Minibinder variants against a SnoaL-like domain-containing protein

Target, a SnoaL-like domain-containing protein: MNTQDVANQWKTMCEQGKNLECIEQLYAENIVSREMPGMPNEVTTGKQNVWNKSKAWEDSVESVHASEIGEPVVAGNFFTAKMGFDCTFKEGGRQKMEEVCVYEVKDGKITSEQYFYSMP

Starting binder: MTPSEREFADLQRQFLAAIHRSDGQLSYRLYSQLAQLAAQFKDVAERLEREGNTRNARRARAWERAVKRFYRNGARLPESEVRALEADARQ

Co-folded model of the target and the binder:
Amino acid sequence: MNTQDVANQWKTMCEQGKNLECIEQLYAENIVSREMPGMPNEVTTGKQNVWNKSKAWEDSVESVHASEIGEPVVAGNFFTAKMGFDCTFKEGGRQKMEEVCVYEVKDGKITSEQYFYSMP
Amino acid sequence: MTPSEREFADLQRQFLAAIHRSDGQLSYRLYSQLAQLAAQFKDVAERLEREGNTRNARRARAWERAVKRFYRNGARLPESEVRALEADARQ
């Protein structure tokens, strides 16, 4: 699979709510996941750790009111997409957010992800 | 310091940085990272307890509860509680 194929599968799985399956199928074992500088747990390394992080997020959501997964933009072995959510969290109330994530692809697997979002 | 004590101190620094960065608004990303941080305080408390470090285990559990209060309260804590956490982190 080339980078465009990975990006297309990523978008399809995310739109179907298959976020954990996306990690299982598309992420490399040595994935590096990065939040914005200064956030708690700024760097997460390893597919199992990223899976656990995504699972914890899913378990924290009470309801999803809206979501948007933007069309991926591919350049070389990278792709990026805008993501938007309007969710109510079990303990955090209702939040609307938008973010951009940049994904790096090698050998048909995502090897890094970097999130960018506005800081309050 | 033992590895568990170093981890505990690092988690303290991360939480205090999150408090000072916050403007009293809980975002999706901040909530997600705080929930993970609370779980890490719980884990380090359990390790400290198994190592016989009961005092620091109790401190770590108190830090876990403070993280939970922070995000349950919309990314806010009373200023007196923040000062108490800062003082505890300097021990």
């Amino acid at each position: 699979m080339n980078t465009q194929d990975v990006a297309n599968q990523w978008k399809t799985m995310c739109e179907q709510g298959k976020n954990l399956e996306c990690i299982e199928q598309l992420y490399a074992e040595n994935i590096v996941s990065r939040e914005m500088p200064g956030m708690p747990n700024e760097v997460t390394t390893g597919k199992q750790n990223v899976w656990n992080k995504s699972k914890a997020w899913e378990d924290s959501v009470e309801s999803v009111h809206a979501s948007e997964i933007g069309e991926p933009v591919v350049a070389g072995n990278f792709f990026t997409a805008k993501m938007g959510f309007d969710c109510t969290f079990k303990e955090g109330g209702r939040q609307k957010m938008e973010e951009v994530c940049v994904y790096e692809v090698k050998d048909g697997k995502i090897t890094s992800e970097q999130y960018f979002y506005s800081m309050p | 310091m033992t590895p568990s004590e170093r981890e505990f101190a690092d988690l303290q620094r991360q939480f205090l940085a999150a408090i000072h960065r916050s403007d009293g608004q809980l975002s999706y990303r901040l909530y997600s990272q705080l929930a993970q941080l609370a779980a890490q305080f719980k884990d380090v408390a359990e390790r400290l307890e198994r190592e016989g470090n009961t005092r620091n285990a109790r401190r770590a559990r108190a830090w876990e509860r403070a993280v939970k209060r922070f995000y349950r309260n919309g990314a806010r804590l009373p200023e007196s509680e923040v000062r108490a956490l800062e003082a505890d982190a300097r021990q």

All structures and binding effects described here were computed, and none was measured.

Design 1. Isoleucine in place of the binder's Arg29 was predicted to diminish binding. From helix 2, the arginine had formed salt bridges with target Glu35 and Glu99 and rested against Tyr115 and Tyr117, although it also lay near the positive Lys53. The variant could not be placed reliably on the target. A short, uncharged side chain cannot pair with glutamates, which probably accounted for the loss.

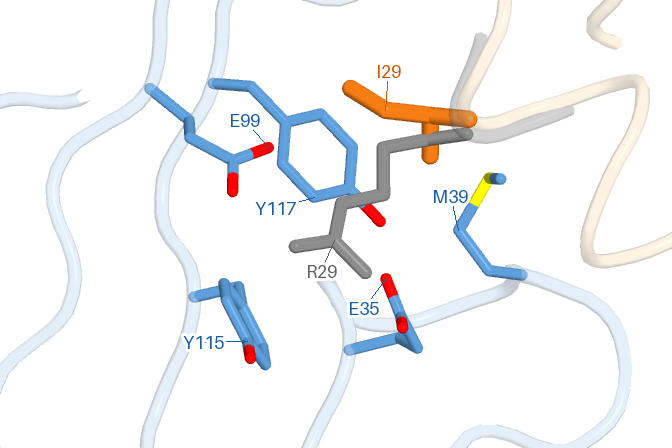
Isoleucine (orange) in place of binder Arg29 (gray), overlaid on the parent's pose, with target Glu35, Glu99, Tyr115 and Tyr117 in blue. Dashes in these pictures mark polar contacts in a single prediction; some don't hold up in repeat predictions, and the text doesn't count them.

Design 2. With alanine in place of Tyr31, also in the binder's helix 2, predicted binding was reduced. The tyrosine had lain against target Ser60, Phe89, Glu91 and Gly92. No dependable complex was modelled for the variant, but a methyl group was presumably too small to cover that surface.

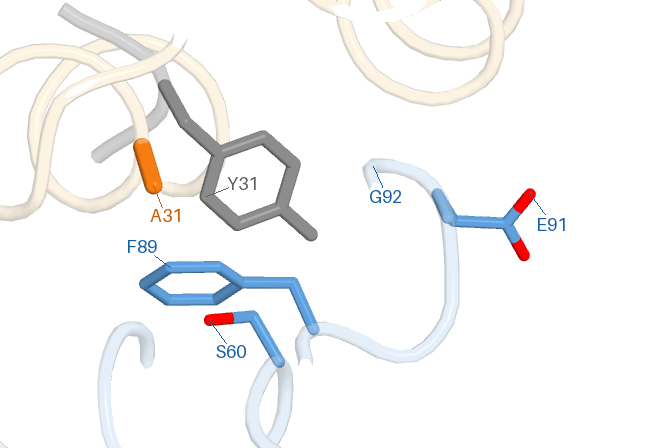
Alanine in place of binder Tyr31, with target Ser60, Phe89, Glu91 and Gly92.

Design 3. Arginine in place of Gln33 and lysine in place of Arg72 together reduced predicted binding. Binder Gln33, in helix 2, had hydrogen-bonded to target Glu35 and touched Pro40, while binder Arg72, in helix 3, had made a salt bridge with target Glu91. Either new side chain could in principle pair with a glutamate, so suitable charge was apparently not enough. The variant's placement was uncertain, and the effects of the mutations could not be separated.

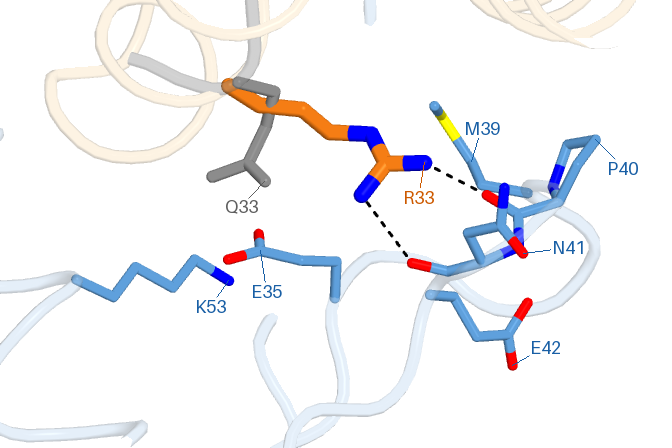
Arginine in place of binder Gln33, with target Glu35, Pro40, Asn41 and Lys53.

Design 4. Valine in place of Gln14, in the binder's helix 1, was predicted to diminish binding. The glutamine had formed a hydrogen bond to the backbone of target Asn41. Valine has neither the reach nor the polar group for that bond, a plausible explanation, though the modelled complex was too uncertain to confirm it.

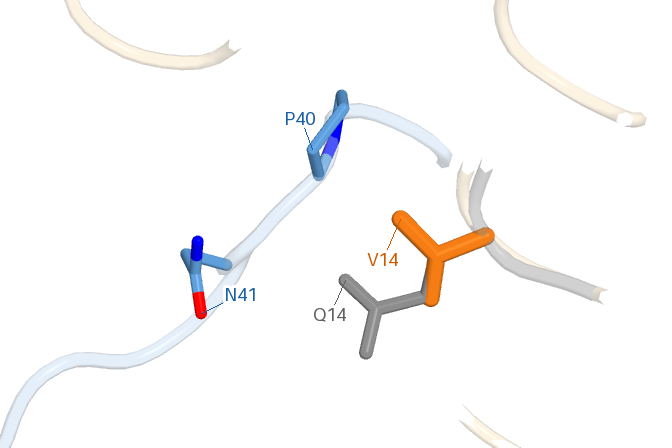
Valine in place of binder Gln14, overlaid on the parent's pose beside target Pro40 and Asn41.

Design 5. Predicted binding was reduced when the binder carried leucine in place of Ala18 and arginine in place of Leu37. The original residues, in helices 1 and 2 respectively, had both touched target Pro40, and the variant gave no trustworthy binding arrangement. Extra bulk or a charge beside the nonpolar proline ring may have disturbed the fit, but either mutation could have been responsible. The starting binder remained the parent sequence.

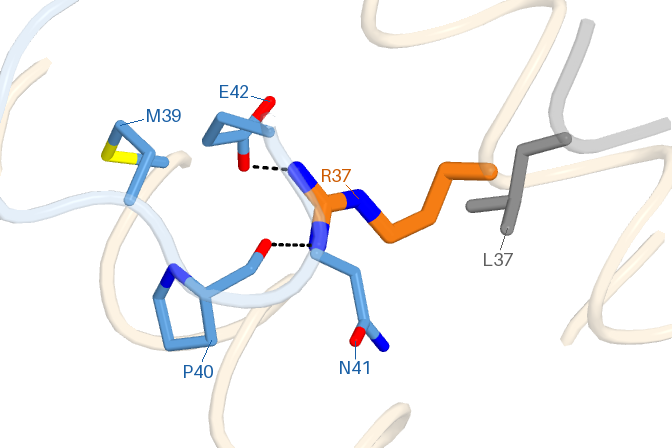
Arginine in place of binder Leu37, with target Met39, Pro40, Asn41 and Glu42.

Design 6. Phenylalanine in place of both Ser22 and Gln36 was predicted to boost binding greatly. In binder helix 1, Ser22 had made no lasting contact, whereas Phe22 lay against target Gly38, Met39 and Met119. In helix 2, Gln36 had touched only target Asn41, while Phe36 also reached Asn52, Lys53 and Ala56. The rings probably buried enough surface to outweigh the contacts lost by binder Arg21, including its hydrogen bond to the backbone of target Pro37. Their separate shares were unknown, and both entered the parent sequence.

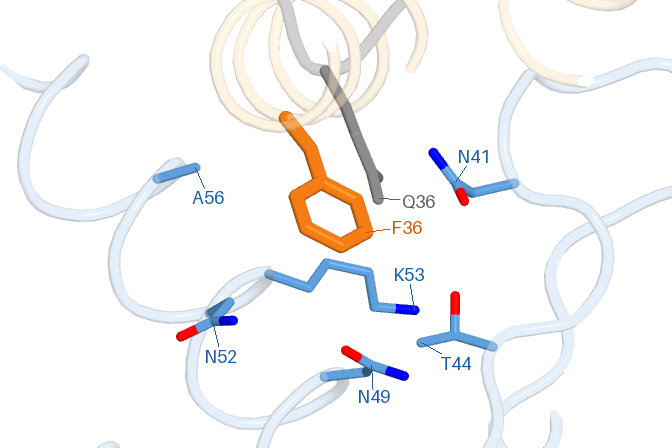
Phenylalanine in place of binder Gln36, with target Asn41, Asn52, Lys53 and Ala56.

Design 7. Proline in place of the binder's Phe22 reduced predicted binding. The ring's contacts with target Gly38, Met39 and Met119 disappeared, and proline found no consistent partner. New hydrogen bonds between binder Gln33 and target Asn41 apparently did not make up for the lost packing. Proline may also have strained the end of helix 1.

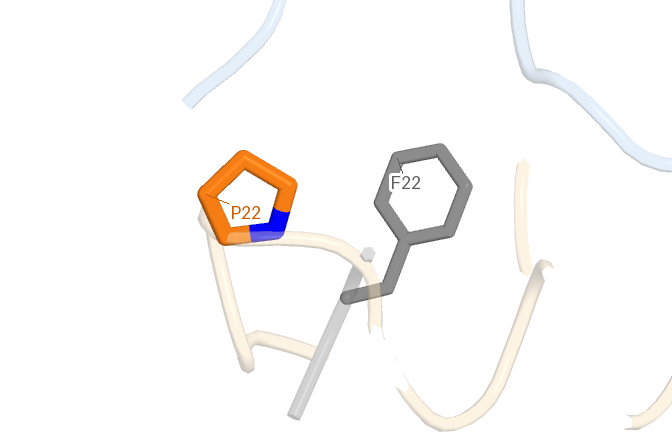
Proline in place of binder Phe22, with the parent overlaid on the new pose.

Design 8. Glutamate in place of binder Gln33 was predicted to diminish binding. Packing against target Glu35, Met39 and Pro40 persisted, but the hydrogen bond to Glu35 gave way to a close approach of negative charges. That repulsion seemed to cost more than the glutamate gained from a salt bridge with target Lys53 and hydrogen bonds to Asn41.

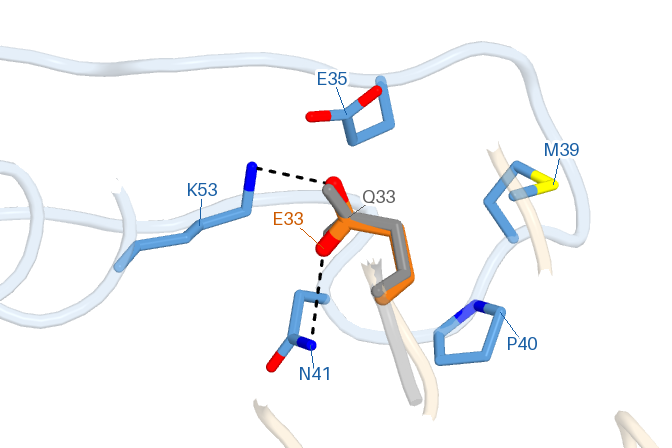
Glutamate in place of binder Gln33, with target Glu35, Asn41 and Lys53.

Design 9. With tyrosine in place of Leu37 in the binder's helix 2, predicted binding was sharply reduced. Leucine had only grazed target Pro40 and Asn41, and tyrosine pressed against both. Binder Gln14, however, lost its hydrogen bond to the target's Asn41 backbone, and binder Phe22 moved from target Gly38 and Met119 to Pro40. The larger ring probably shifted this target loop within the interface, a cost that a new hydrogen bond from binder Arg21 did not repay.

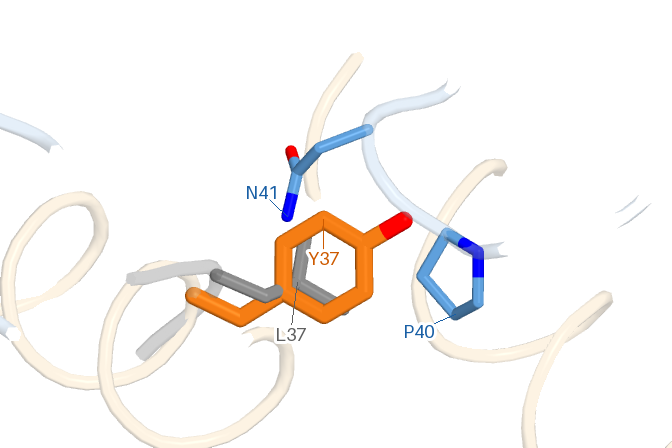
Tyrosine in place of binder Leu37, with target Pro40 and Asn41.

Design 10. Arginine in place of Gln33 and leucine in place of Ala35, both in binder helix 2, were predicted to diminish binding greatly. Arg33 lacked the glutamine's hydrogen bond to target Glu35 and brought a positive charge close to target Lys53. Leu35 rested on target Ser60, which alanine had only brushed, and binder Arg29 lost contact with target Tyr115. The arginine was a reasonable suspect, as in design 3, but it was never tested alone.

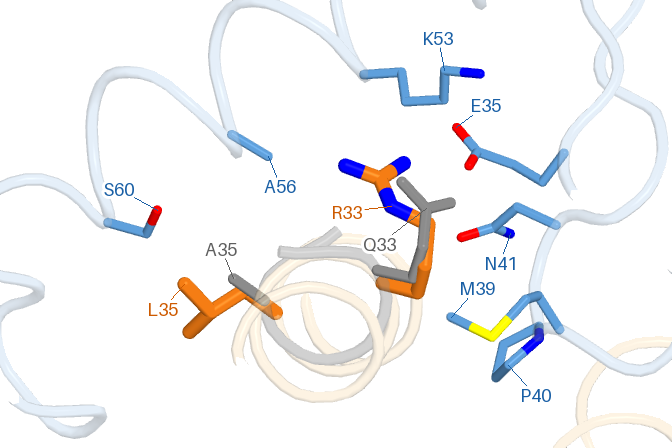
Arginine in place of binder Gln33 and leucine in place of Ala35, with target Glu35, Lys53, Ala56 and Ser60.

Design 11. Predicted binding was much reduced by arginine in place of the binder's Phe22. Like proline, arginine kept no stable contact where the ring had met target Gly38, Met39 and Met119. Such different replacements both falling short suggested that this methionine-rich patch needed a large hydrophobic partner.

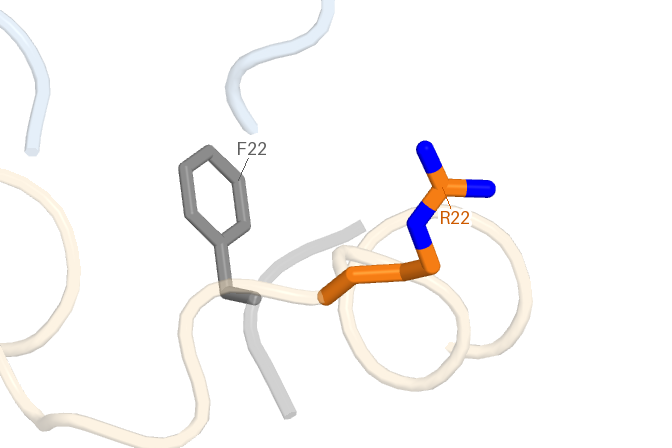
Arginine in place of binder Phe22, with the parent overlaid on the new pose.

Design 12. Methionine in place of Tyr71, in the binder's helix 3, improved predicted binding. Tyrosine had leaned on target Glu91, which methionine touched only lightly. Elsewhere, binder Phe22 reached target Pro120, and binder Tyr31 gained a hydrogen bond to the backbone of target Gly92 while leaving Ser60. The local contact did not explain the improvement, though a flexible side chain may have let its neighbours settle. Met71 was carried forward.

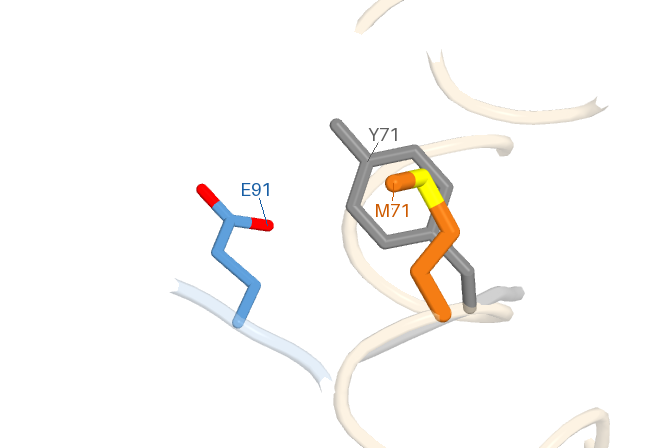
Methionine in place of binder Tyr71, with target Glu91.

Design 13. Tryptophan in place of binder Phe36 was predicted to diminish binding severely. Phenylalanine had spanned target Asn41, Thr44, Asn52, Lys53 and Ala56, of which tryptophan retained only Asn41 and Lys53. Binder Gln40 lost its hydrogen bond to target Asn41, and binder Gln33 traded its bond to the target's Pro40 backbone for one to Glu35. The indole was probably too large to sit where the phenyl ring had.

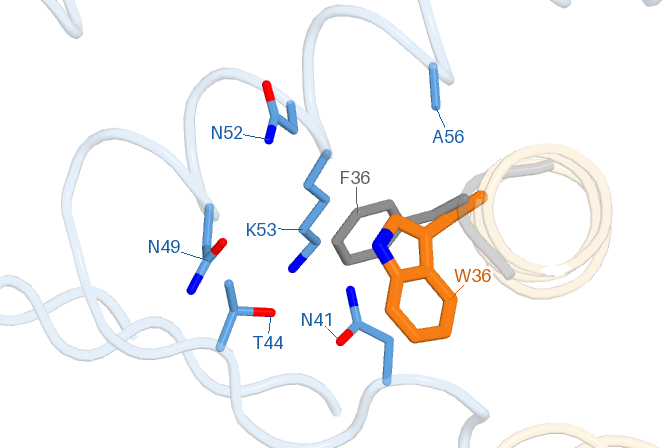
Tryptophan in place of binder Phe36, with target Asn41, Thr44, Asn52, Lys53 and Ala56.

Design 14. When the binder had phenylalanine in place of Tyr28 and tryptophan in place of Gln33, predicted binding was greatly reduced. Phe28, early in helix 2, stayed among target Phe85, Cys87, Phe89 and Met97 but lacked the hydroxyl that had hydrogen-bonded to Trp57. Trp33 lay against target Pro40 and Asn41 without the glutamine's hydrogen bonds to their backbone. Binder Gln14 and Phe22 also lost the same contacts as in design 9. Missing hydrogen bonds and crowding were both plausible causes, and neither mutation could be singled out.

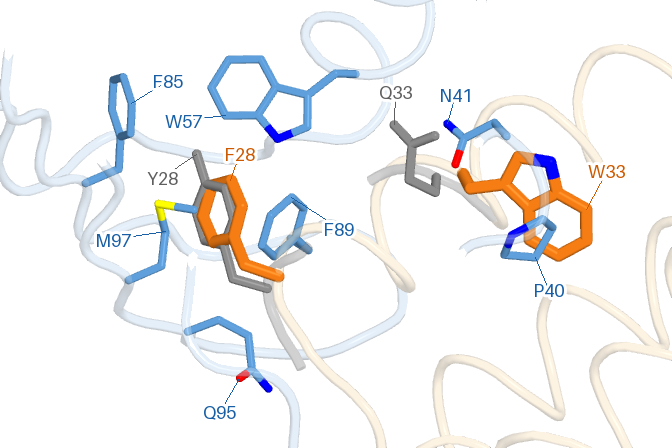
Phenylalanine in place of binder Tyr28 and tryptophan in place of Gln33, with target Pro40, Asn41, Trp57, Phe89 and Met97.

Design 15. Leucine in place of the binder's Tyr31 was predicted to boost binding. It kept the packing against target Phe89 and Gly92, while giving up contact with Glu91 and the hydrogen bonds to that loop's backbone. Taken with the alanine of design 2, made in an earlier parent, this suggested that sufficient nonpolar bulk mattered more here than a hydroxyl. Leu31 joined the parent sequence.

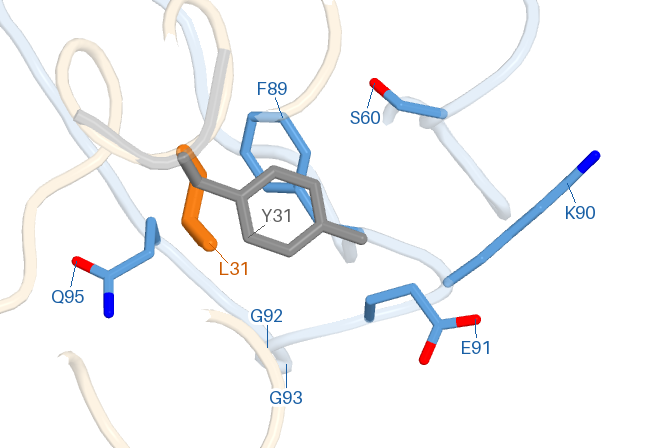
Leucine in place of binder Tyr31, with target Phe89, Glu91 and Gly92.

Design 16. Isoleucine in place of Lys68, in the binder's helix 3, left predicted binding essentially unchanged. Isoleucine sat against target Glu91, which lysine had scarcely reached, but binder Arg72 lost its packing on the same residue. The gain and loss may have cancelled, and the parent sequence kept Lys68.

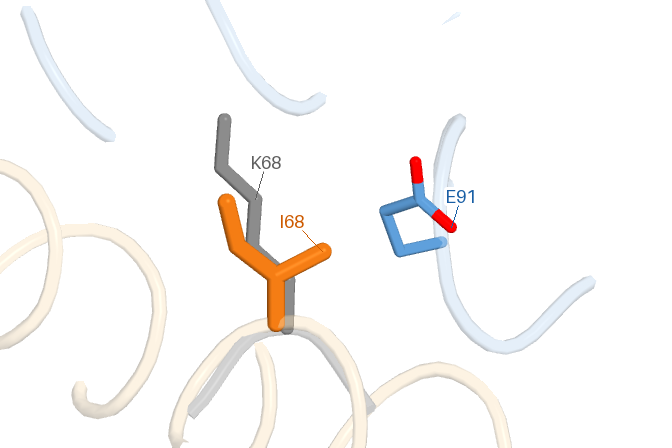
Isoleucine in place of binder Lys68, with target Glu91.

Design 17. With leucine in place of Ser27, in the binder loop before helix 2, predicted binding was strongly reduced. Leucine made fuller contact with target Gln95 than serine had. However, binder Gln14 lost its hydrogen bond to the target's Asn41 backbone and binder Phe22 left target Gly38 and Met39, while binder Glu7 and Leu11 came against target Pro40. This pattern suggested that helix 1 had slipped into a less favorable position, and the mutation was not kept.

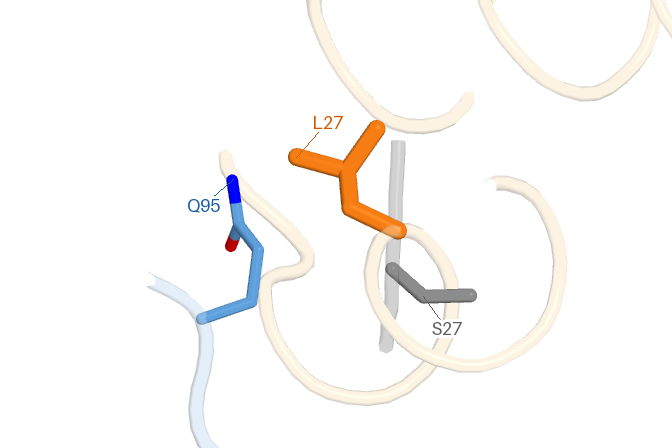
Leucine in place of binder Ser27, with target Gln95.

Design 15 was the best overall, with predicted binding greatly improved over the starting binder. It carried phenylalanine in place of Ser22 and Gln36, leucine in place of Tyr31 and methionine in place of Tyr71.

Its sequence: MTPSEREFADLQRQFLAAIHRFDGQLSYRLLSQLAFLAAQFKDVAERLEREGNTRNARRARAWERAVKRFMRNGARLPESEVRALEADARQ

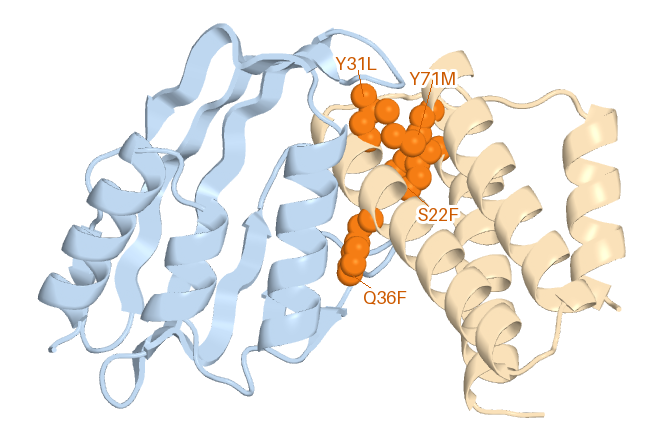
The whole final complex, with the target pale blue, the binder pale orange and the side chains that differ from the start as orange spheres.

For this target, the predictions favored well-fitted hydrophobic side chains around a set of polar contacts. On the binder, that meant phenylalanine at position 22 against target Met39 and Met119, phenylalanine at 36 against the target helix bearing Asn52, Lys53 and Ala56, and leucine at 31 against target Phe89. Binder Tyr28 occupied the largely nonpolar site around target Trp57, Phe85 and Met97, although it was never varied alone. Methionine was preferred to tyrosine at binder position 71.

Among the binder's polar residues, the predictions favored arginine at 29 to pair with target Glu35 and Glu99, and glutamines at 14 and 33 to hydrogen-bond to the target backbone around Pro40 and Asn41. Binder Gln40 and Arg72 added bonds to target Asn41 and Glu91 respectively, without being tested individually.

The predictions disfavored charge at binder position 33, which lay near both target Glu35 and Lys53, with the clearest evidence for glutamate. They also disfavored proline or arginine at 22, alanine at 31, and added bulk as leucine at 27, tryptophan at 36 or tyrosine at 37. Each of these bulkier variants lost existing hydrogen bonds to the target's Pro40–Asn41 loop, so a closer local contact appeared worth little if it unsettled the rest of the interface.